# Mutational analysis of a minibinder against TrmO

The target was the tRNA (N6-threonylcarbamoyladenosine(37)-N6)-methyltransferase TrmO from a Rhodospirillaceae bacterium.

Target sequence: MPQTASVTYIGKIITPYQNTDQCPGQARPENGTCQIVVNEEFAPAIQGLKIGGHIQVLYWFNQADRTALQRIPKWSKNNEMRGVFSIRSPMRPNPIALSTVEIFAIDENILTVTSMDCIDGTPLLDIKPYINQLEK

Starting binder sequence: SSAEEVIRNIFEAARKYGISDESLVWVLRRLRERYGAKEFLRALKEVVEDFPEYRAVYRRLAREQ

Here is the predicted structure of the unmutated complex.
Amino acid sequence: MPQTASVTYIGKIITPYQNTDQCPGQARPENGTCQIVVNEEFAPAIQGLKIGGHIQVLYWFNQADRTALQRIPKWSKNNEMRGVFSIRSPMRPNPIALSTVEIFAIDENILTVTSMDCIDGTPLLDIKPYINQLEK
Amino acid sequence: SSAEEVIRNIFEAARKYGISDESLVWVLRRLRERYGAKEFLRALKEVVEDFPEYRAVYRRLAREQ
Repeated sequence: MPQTASVTYIGKIITPYQNTDQCPGQARPENGTCQIVVNEEFAPAIQGLKIGGHIQVLYWFNQADRTALQRIPKWSKNNEMRGVFSIRSPMRPNPIALSTVEIFAIDENILTVTSMDCIDGTPLLDIKPYINQLEK
Repeated sequence: SSAEEVIRNIFEAARKYGISDESLVWVLRRLRERYGAKEFLRALKEVVEDFPEYRAVYRRLAREQ
């Protein structure tokens, strides 16, 4: 049996999308805005984030098929089956999503950021600062 | 005020990224719930003077009172 660990949802992502059909295919700033609500017990961890800064947001696609190991990606033109680790399908053993977003506003435990690609109420797992490594 | 600063930052981002009026109204309604309708509308009216492209957004939210 594989080893497991548990995580604590530290918040949720608030979007205008009620189901996956309404979600954009990828997170792009021109799609709009969303909010990240950090649970109040974790809100002190926001200190040091800055308006105009970029963060990497990890969140959980809780409706994903977690048994999927191979899929034909939606962008495929030749119906090639690919392993899920070689594509960004949400259908994967651990459906952790990653988006890089810009912070527009910080108001206590609420961040207003560039749009993400998930349904309203999607669980938040973690936030990391984005570090530009292009010049290293 | 806090509401004015948050609204201003959101309008600046909307201008920068070309965020649609519908998307902008969505997040502004969330701010209205947070700050209360009176303070929110006062702050929105103040900020929109610097963002004439969002006067339609202001008028739309003002009518929802």

All structures and changes in binding were computed predictions, not measurements.

## 1. W26→V

The first mutation replaced W26, in the binder's second helix, which lay against target residues I14, T15, P16 and C34. Valine was predicted to destabilize the complex severely, and the starting design remained the parent sequence. The variant could not be placed reliably on the target. A small branched side chain probably could not cover the broad, mostly nonpolar patch spanned by the indole ring.

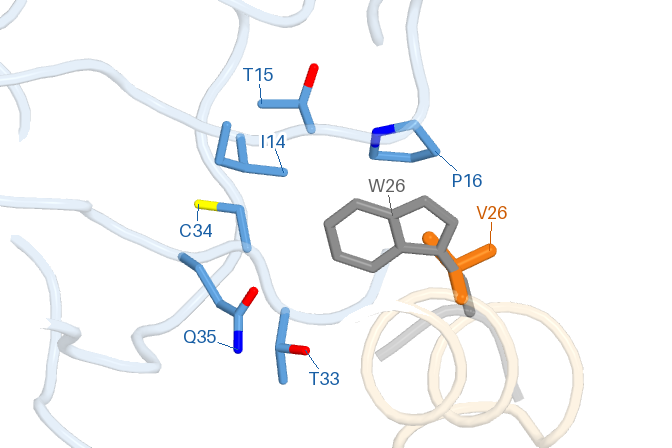
W26→V beside target I14, T15, P16 and C34, with the old side chain in gray, the new one in orange and target residues in blue. Here and below, any dashes link polar atoms that lie close in one sampled model; a bond that most other predictions lack is treated as absent in the text.

## 2. N9→Q

N9, in the binder's first helix, only grazed target I51 and F104. Glutamine improved predicted binding and was carried forward. Q9 rested against target I51 and A105 and hydrogen-bonded to the backbone of I106, although binder I19 lost contact with target G32. The extra methylene probably brought the amide within reach of the target strand while adding nonpolar contact.

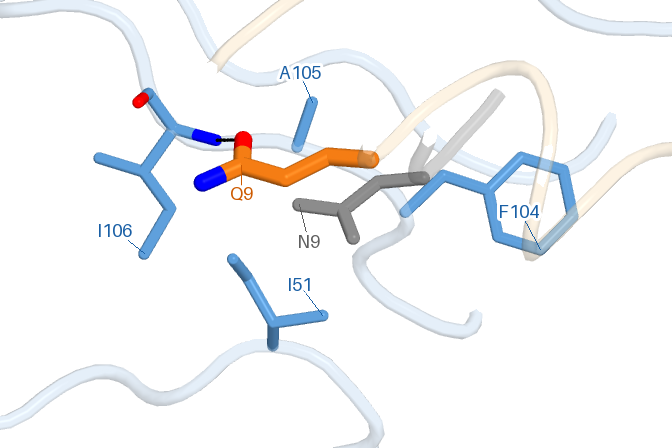
N9→Q with target I51, F104, A105 and I106.

## 3. S2→A

S2, near the start of the binder's first helix, had no persistent contact with the target. Predicted binding was essentially unchanged by alanine, and the mutation was not kept. A2 did not engage the target either, suggesting that the serine hydroxyl mattered little to the interface.

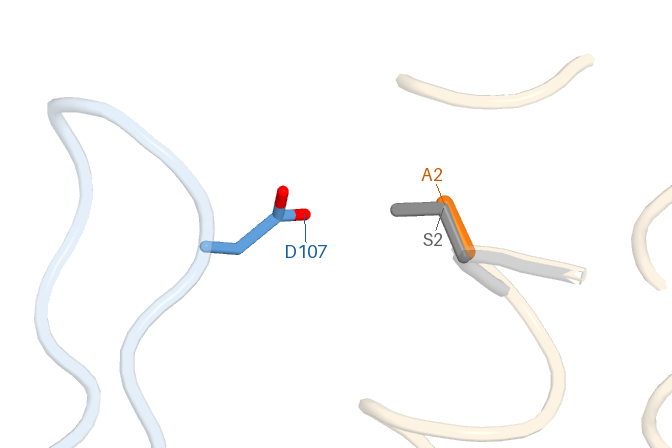
S2→A with target D107.

## 4. I10→V

In the parent sequence, I10 of the first helix sat against target A105 and T112. Shortening it to valine gave a predicted loss, so isoleucine stayed. V10 only brushed A105, and binder V27 lost contact with target Q35. Removing a methyl group likely loosened the fit against these small strand residues.

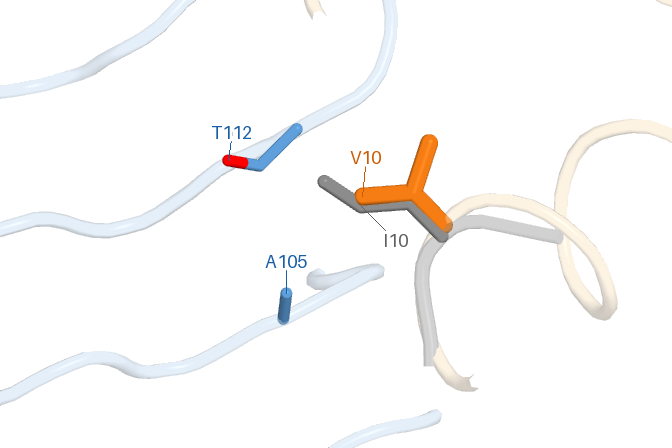
I10→V with target A105 and T112.

## 5. Q9→Y

This round replaced binder Q9, which contacted target I51 and A105 and bonded to the I106 backbone. Tyrosine scored far below the parent sequence and was discarded. Y9 met target I51 and F104 and hydrogen-bonded to E102 instead. Other contacts shifted too: binder Y17 no longer lay against E102, nor binder I19 against F104. The ring may have disturbed neighboring interactions worth more than those it added.

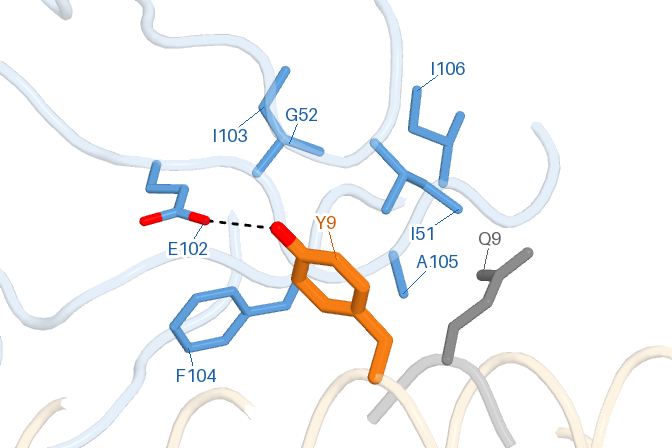
Q9→Y with target I51, E102, F104, A105 and I106.

## 6. A13→R

A13, in the binder's first helix, rested on target F104. Arginine was predicted to stabilize the complex and joined Q9 in the parent sequence. R13 kept the F104 contact and formed a salt bridge with target E102, while binder I19 regained target G32. Arginine appeared to suit this mixed surface, laying its aliphatic stem along the ring and presenting its charge to the carboxylate.

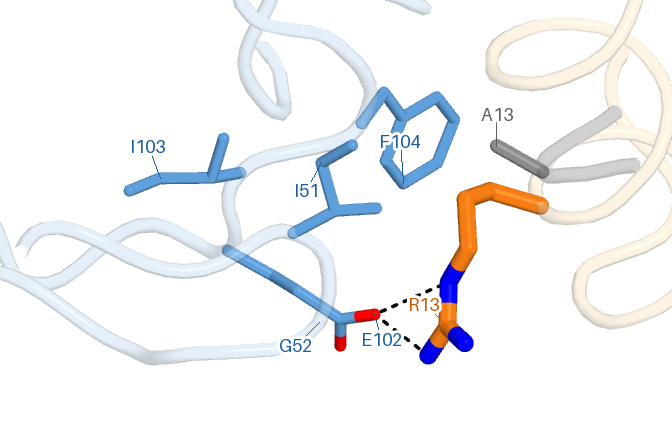
A13→R with target I51, G52, E102 and F104.

## 7. R34→F

R34, in the binder's second helix, lay against target D107 and I110 and formed salt bridges with D107 and E108. Phenylalanine brought a large predicted loss and was not adopted. F34 retained only I110, and binder Q9 lost contact with target A105. Hydrophobic contact apparently could not replace charge pairing at this acidic patch.

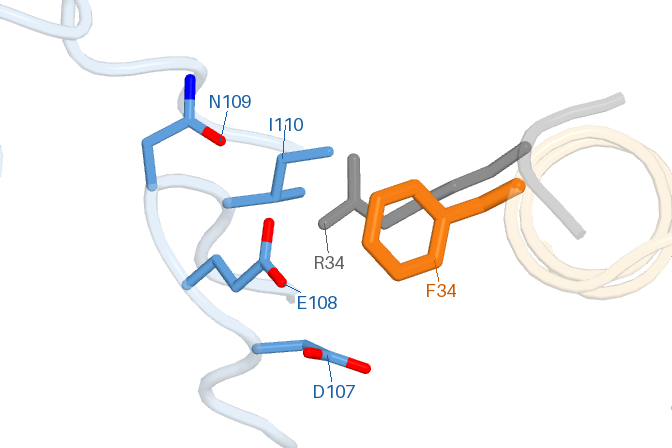
R34→F with target D107, E108 and I110.

## 8. A14→L

Binder A14, in the first helix, made only glancing contact with target F104. Predicted binding was reduced with leucine, and alanine was retained. L14 did settle against F104, but binder I19 lost its own contact with that ring, and binder V27 lost target Q35. The larger side chain may have competed for space that was already well used.

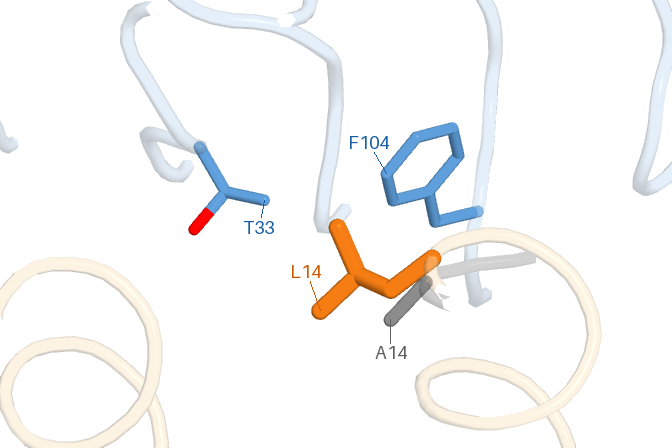
A14→L with target T33 and F104.

## 9. R13→E

This mutation reversed the charge of binder R13, which paired with target E102 and lay along F104. It was predicted to diminish binding sharply, leaving the parent sequence as it was. No dependable bound arrangement emerged. The likely cause was that a carboxylate near E102 turned an attraction into a repulsion.

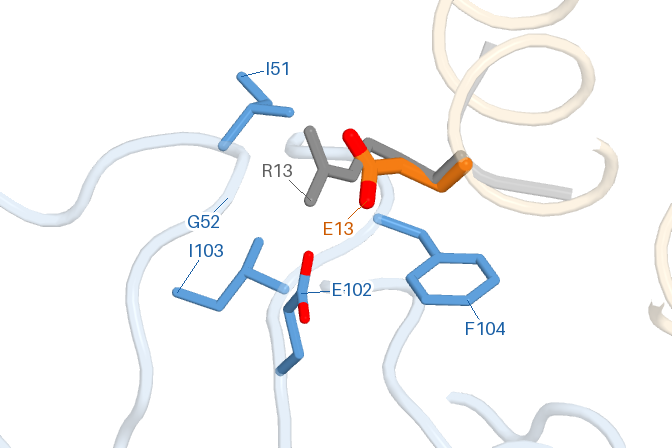
R13→E with target I51, G52, E102 and F104.

## 10. I10→Y

Binder I10, still against target A105 and T112, was next changed to tyrosine. The variant scored far below the parent sequence and was dropped. Its position on the target was uncertain, but the ring was plausibly too large for the site. Together with the valine result, this suggested a space closely matched to isoleucine.

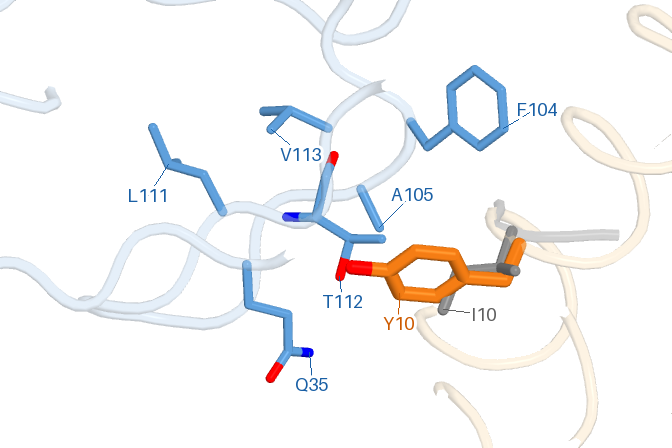
I10→Y, with the variant laid onto the parent sequence's pose, beside target Q35, F104, A105 and T112.

## 11. L31→E

L31, in the binder's second helix, was in marginal contact with target Q35. Glutamate was predicted to destabilize the complex strongly and was rejected. E31 gained a hydrogen bond to Q35 but sat close to the like charge of target D107, and binder R34 no longer rested against D107. Repulsion probably outweighed the new bond.

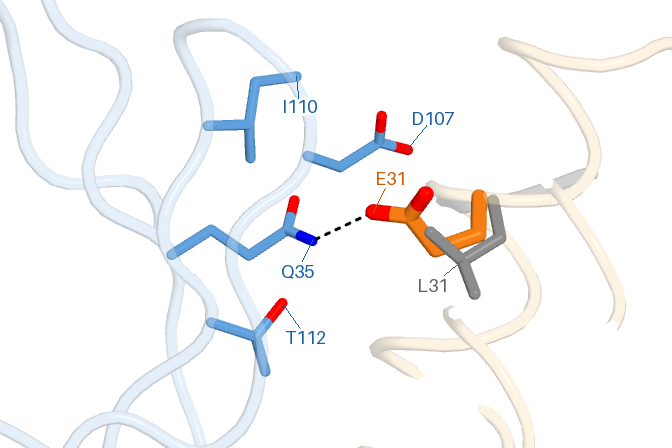
L31→E with target Q35, D107, I110 and T112.

## 12. R13→F

Phenylalanine was substituted for binder R13, the partner of target E102 and F104. Predicted binding was greatly reduced, so arginine remained. F13 touched both residues but could form no salt bridge. As with glutamate, the result implied that arginine's value here lay largely in its positive charge.

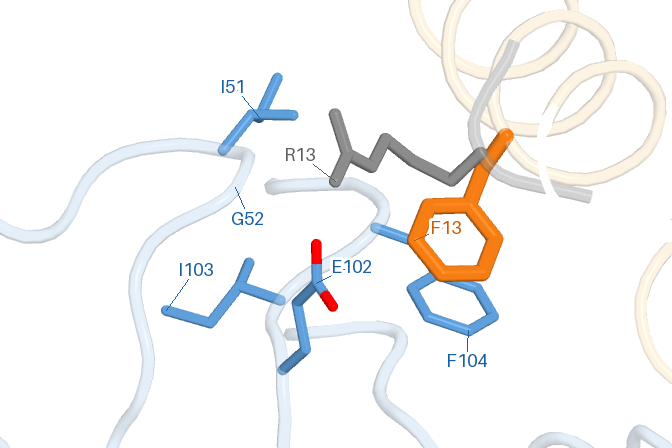
R13→F with target I51, G52, E102 and F104.

## 13. R30→S

R30, in the binder's second helix, stretched across target I14 and Q35 and hydrogen-bonded to Q35. A large predicted loss followed the change to serine, which was not kept. S30 still bonded to Q35 but no longer lay against either residue. The surface covered by the long side chain therefore seemed important, beyond the hydrogen bond alone.

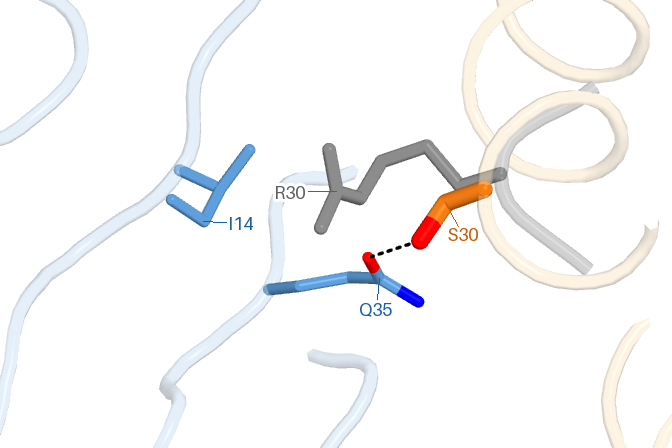
R30→S with target I14 and Q35.

## 14. Y17→K

Y17, in the binder's first helix, contacted target P29, E102 and F104 and hydrogen-bonded to E102. Lysine was predicted to boost binding and entered the parent sequence. K17 gave up P29, kept F104 and formed a salt bridge with E102. Binder R13 also gained target I51, and binder I19 gained target N31 and T33. The benefit may have come from both charge pairing and closer seating of the adjacent binder loop.

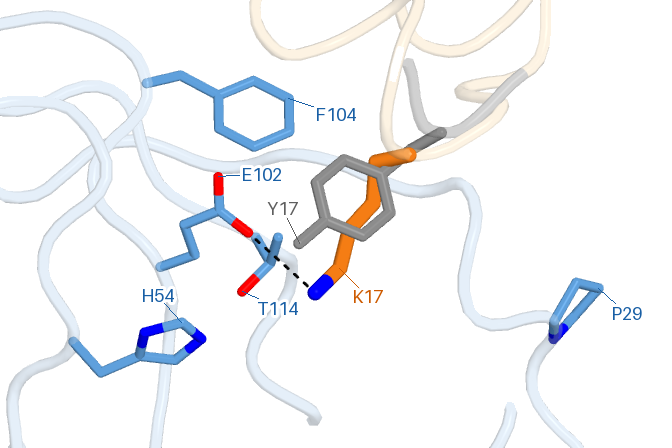
Y17→K with target P29, E102, F104 and T114.

## 15. I19→L

I19, in the loop between the binder's first and second helices, touched target N31, G32, T33 and F104. Its isomer leucine scored below the parent sequence and was set aside. L19 held only G32 and T33. Binder S20 lost its backbone hydrogen bond with target N31, and binder R13 lost target G52, although binder Q9 recovered its earlier bond to the target I106 backbone. Isoleucine's branching probably seated the loop better.

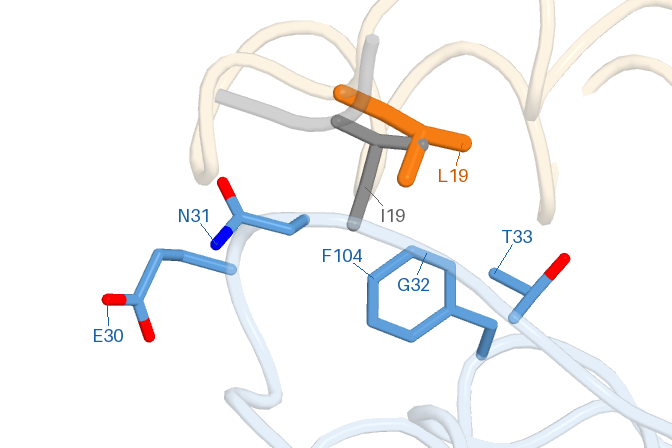
I19→L with target N31, G32, T33 and F104.

## 16. Y35→F

Binder Y35, in the second helix, hydrogen-bonded to target D107. Removing its hydroxyl was predicted to diminish binding, and tyrosine was retained. F35 merely skimmed D107, and binder R13 lost contact with target G52. The hydrogen bond was thus the likely contribution of this position.

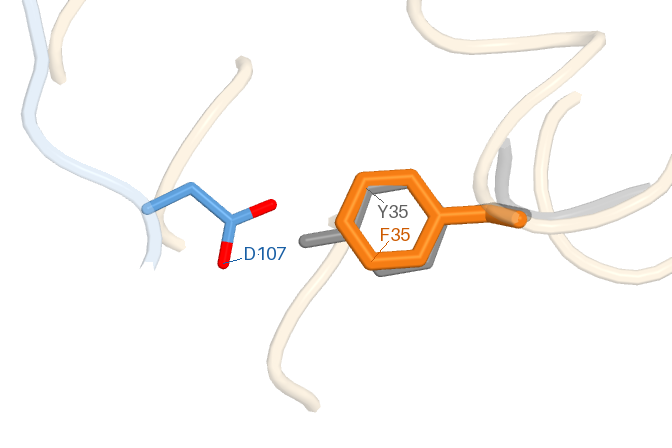
Y35→F with target D107.

## 17. R34→Q

Neutral, polar glutamine replaced binder R34, which contacted target I110 and paired with D107 and E108. The result was a predicted loss, and the parent sequence stood. Q34 exchanged those contacts for a hydrogen bond to target Q35, while binder R13 lost target G52. As with phenylalanine, the missing positive charge was the most plausible explanation.

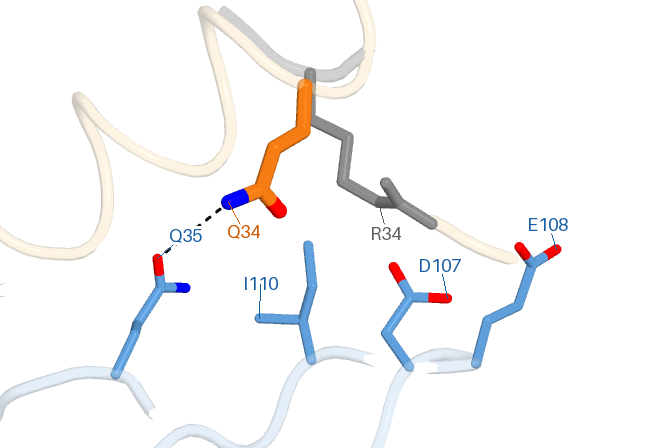
R34→Q with target Q35, D107, E108 and I110.

## 18. Q9→V

Binder Q9 lay against target I51 and A105 when it was changed to valine. Predicted binding fell steeply, so glutamine stayed. The variant had no well-defined placement from which to read a cause. Valine may have lacked the necessary reach, and its β-branched shape is also less favorable in a helix.

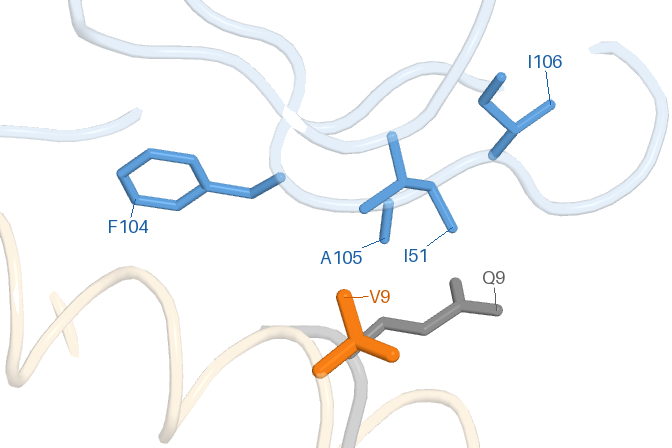
Q9→V with target I51, F104, A105 and I106.

## 19. A14→E

Binder A14, at the fringe of target F104, was changed to glutamate. The mutation was predicted to destabilize the complex markedly and was discarded. E14 pressed against F104, but binder R13 lost target I51 and G52, and binder I19 lost target N31. As with leucine, added bulk seemed to unsettle the neighbors, and a charge against the nonpolar ring may have increased the cost.

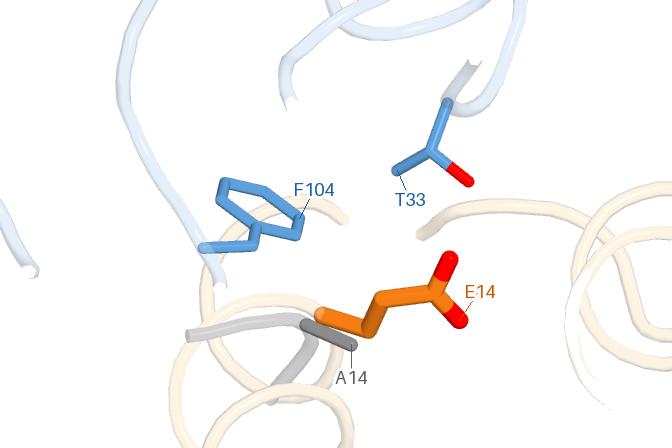
A14→E with target T33 and F104.

## Final design and target preferences

The best design carried N9→Q, A13→R and Y17→K, all in the first helix, and scored far above the starting design in predicted binding. Its interface was modelled with confidence.

Final binder sequence: SSAEEVIRQIFERARKKGISDESLVWVLRRLRERYGAKEFLRALKEVVEDFPEYRAVYRRLAREQ

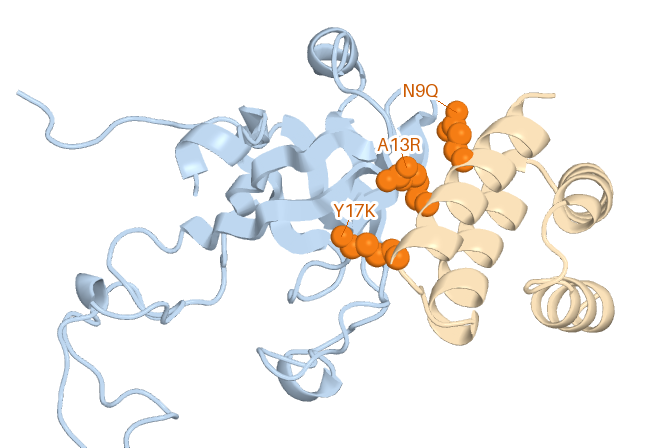
The whole final complex, with the target in pale blue, the binder in pale orange and the side chains changed by N9→Q, A13→R and Y17→K as orange spheres.

The predictions favored long, positively charged side chains opposite the target's acidic sites. Binder R13 and K17 paired with target E102 while lying against F104, and binder R34 paired with target D107 and E108. Nearby, the hydroxyl of binder Y35 bonded to D107. Side chains combining reach with a polar tip were preferred at binder Q9, against target I51 and A105, and at binder R30, across target I14 and Q35.

At the nonpolar contacts, the predictions favored particular shapes: tryptophan at binder position 26 over target I14, T15, P16 and C34, isoleucine at binder position 10 against target A105 and T112, and isoleucine at binder position 19 between target F104 and the N31–T33 segment. Binder position 14 did best as a small alanine.

The changes to avoid, by these predictions, were acidic residues at binder positions 13, 14 and 31, loss of positive charge at 13 or 34, shorter side chains at 9, 10, 26 or 30, and bulkier ones at 9, 10 or 14. A new local contact generally brought no predicted gain when it cost an existing salt bridge or the fit of several neighbors.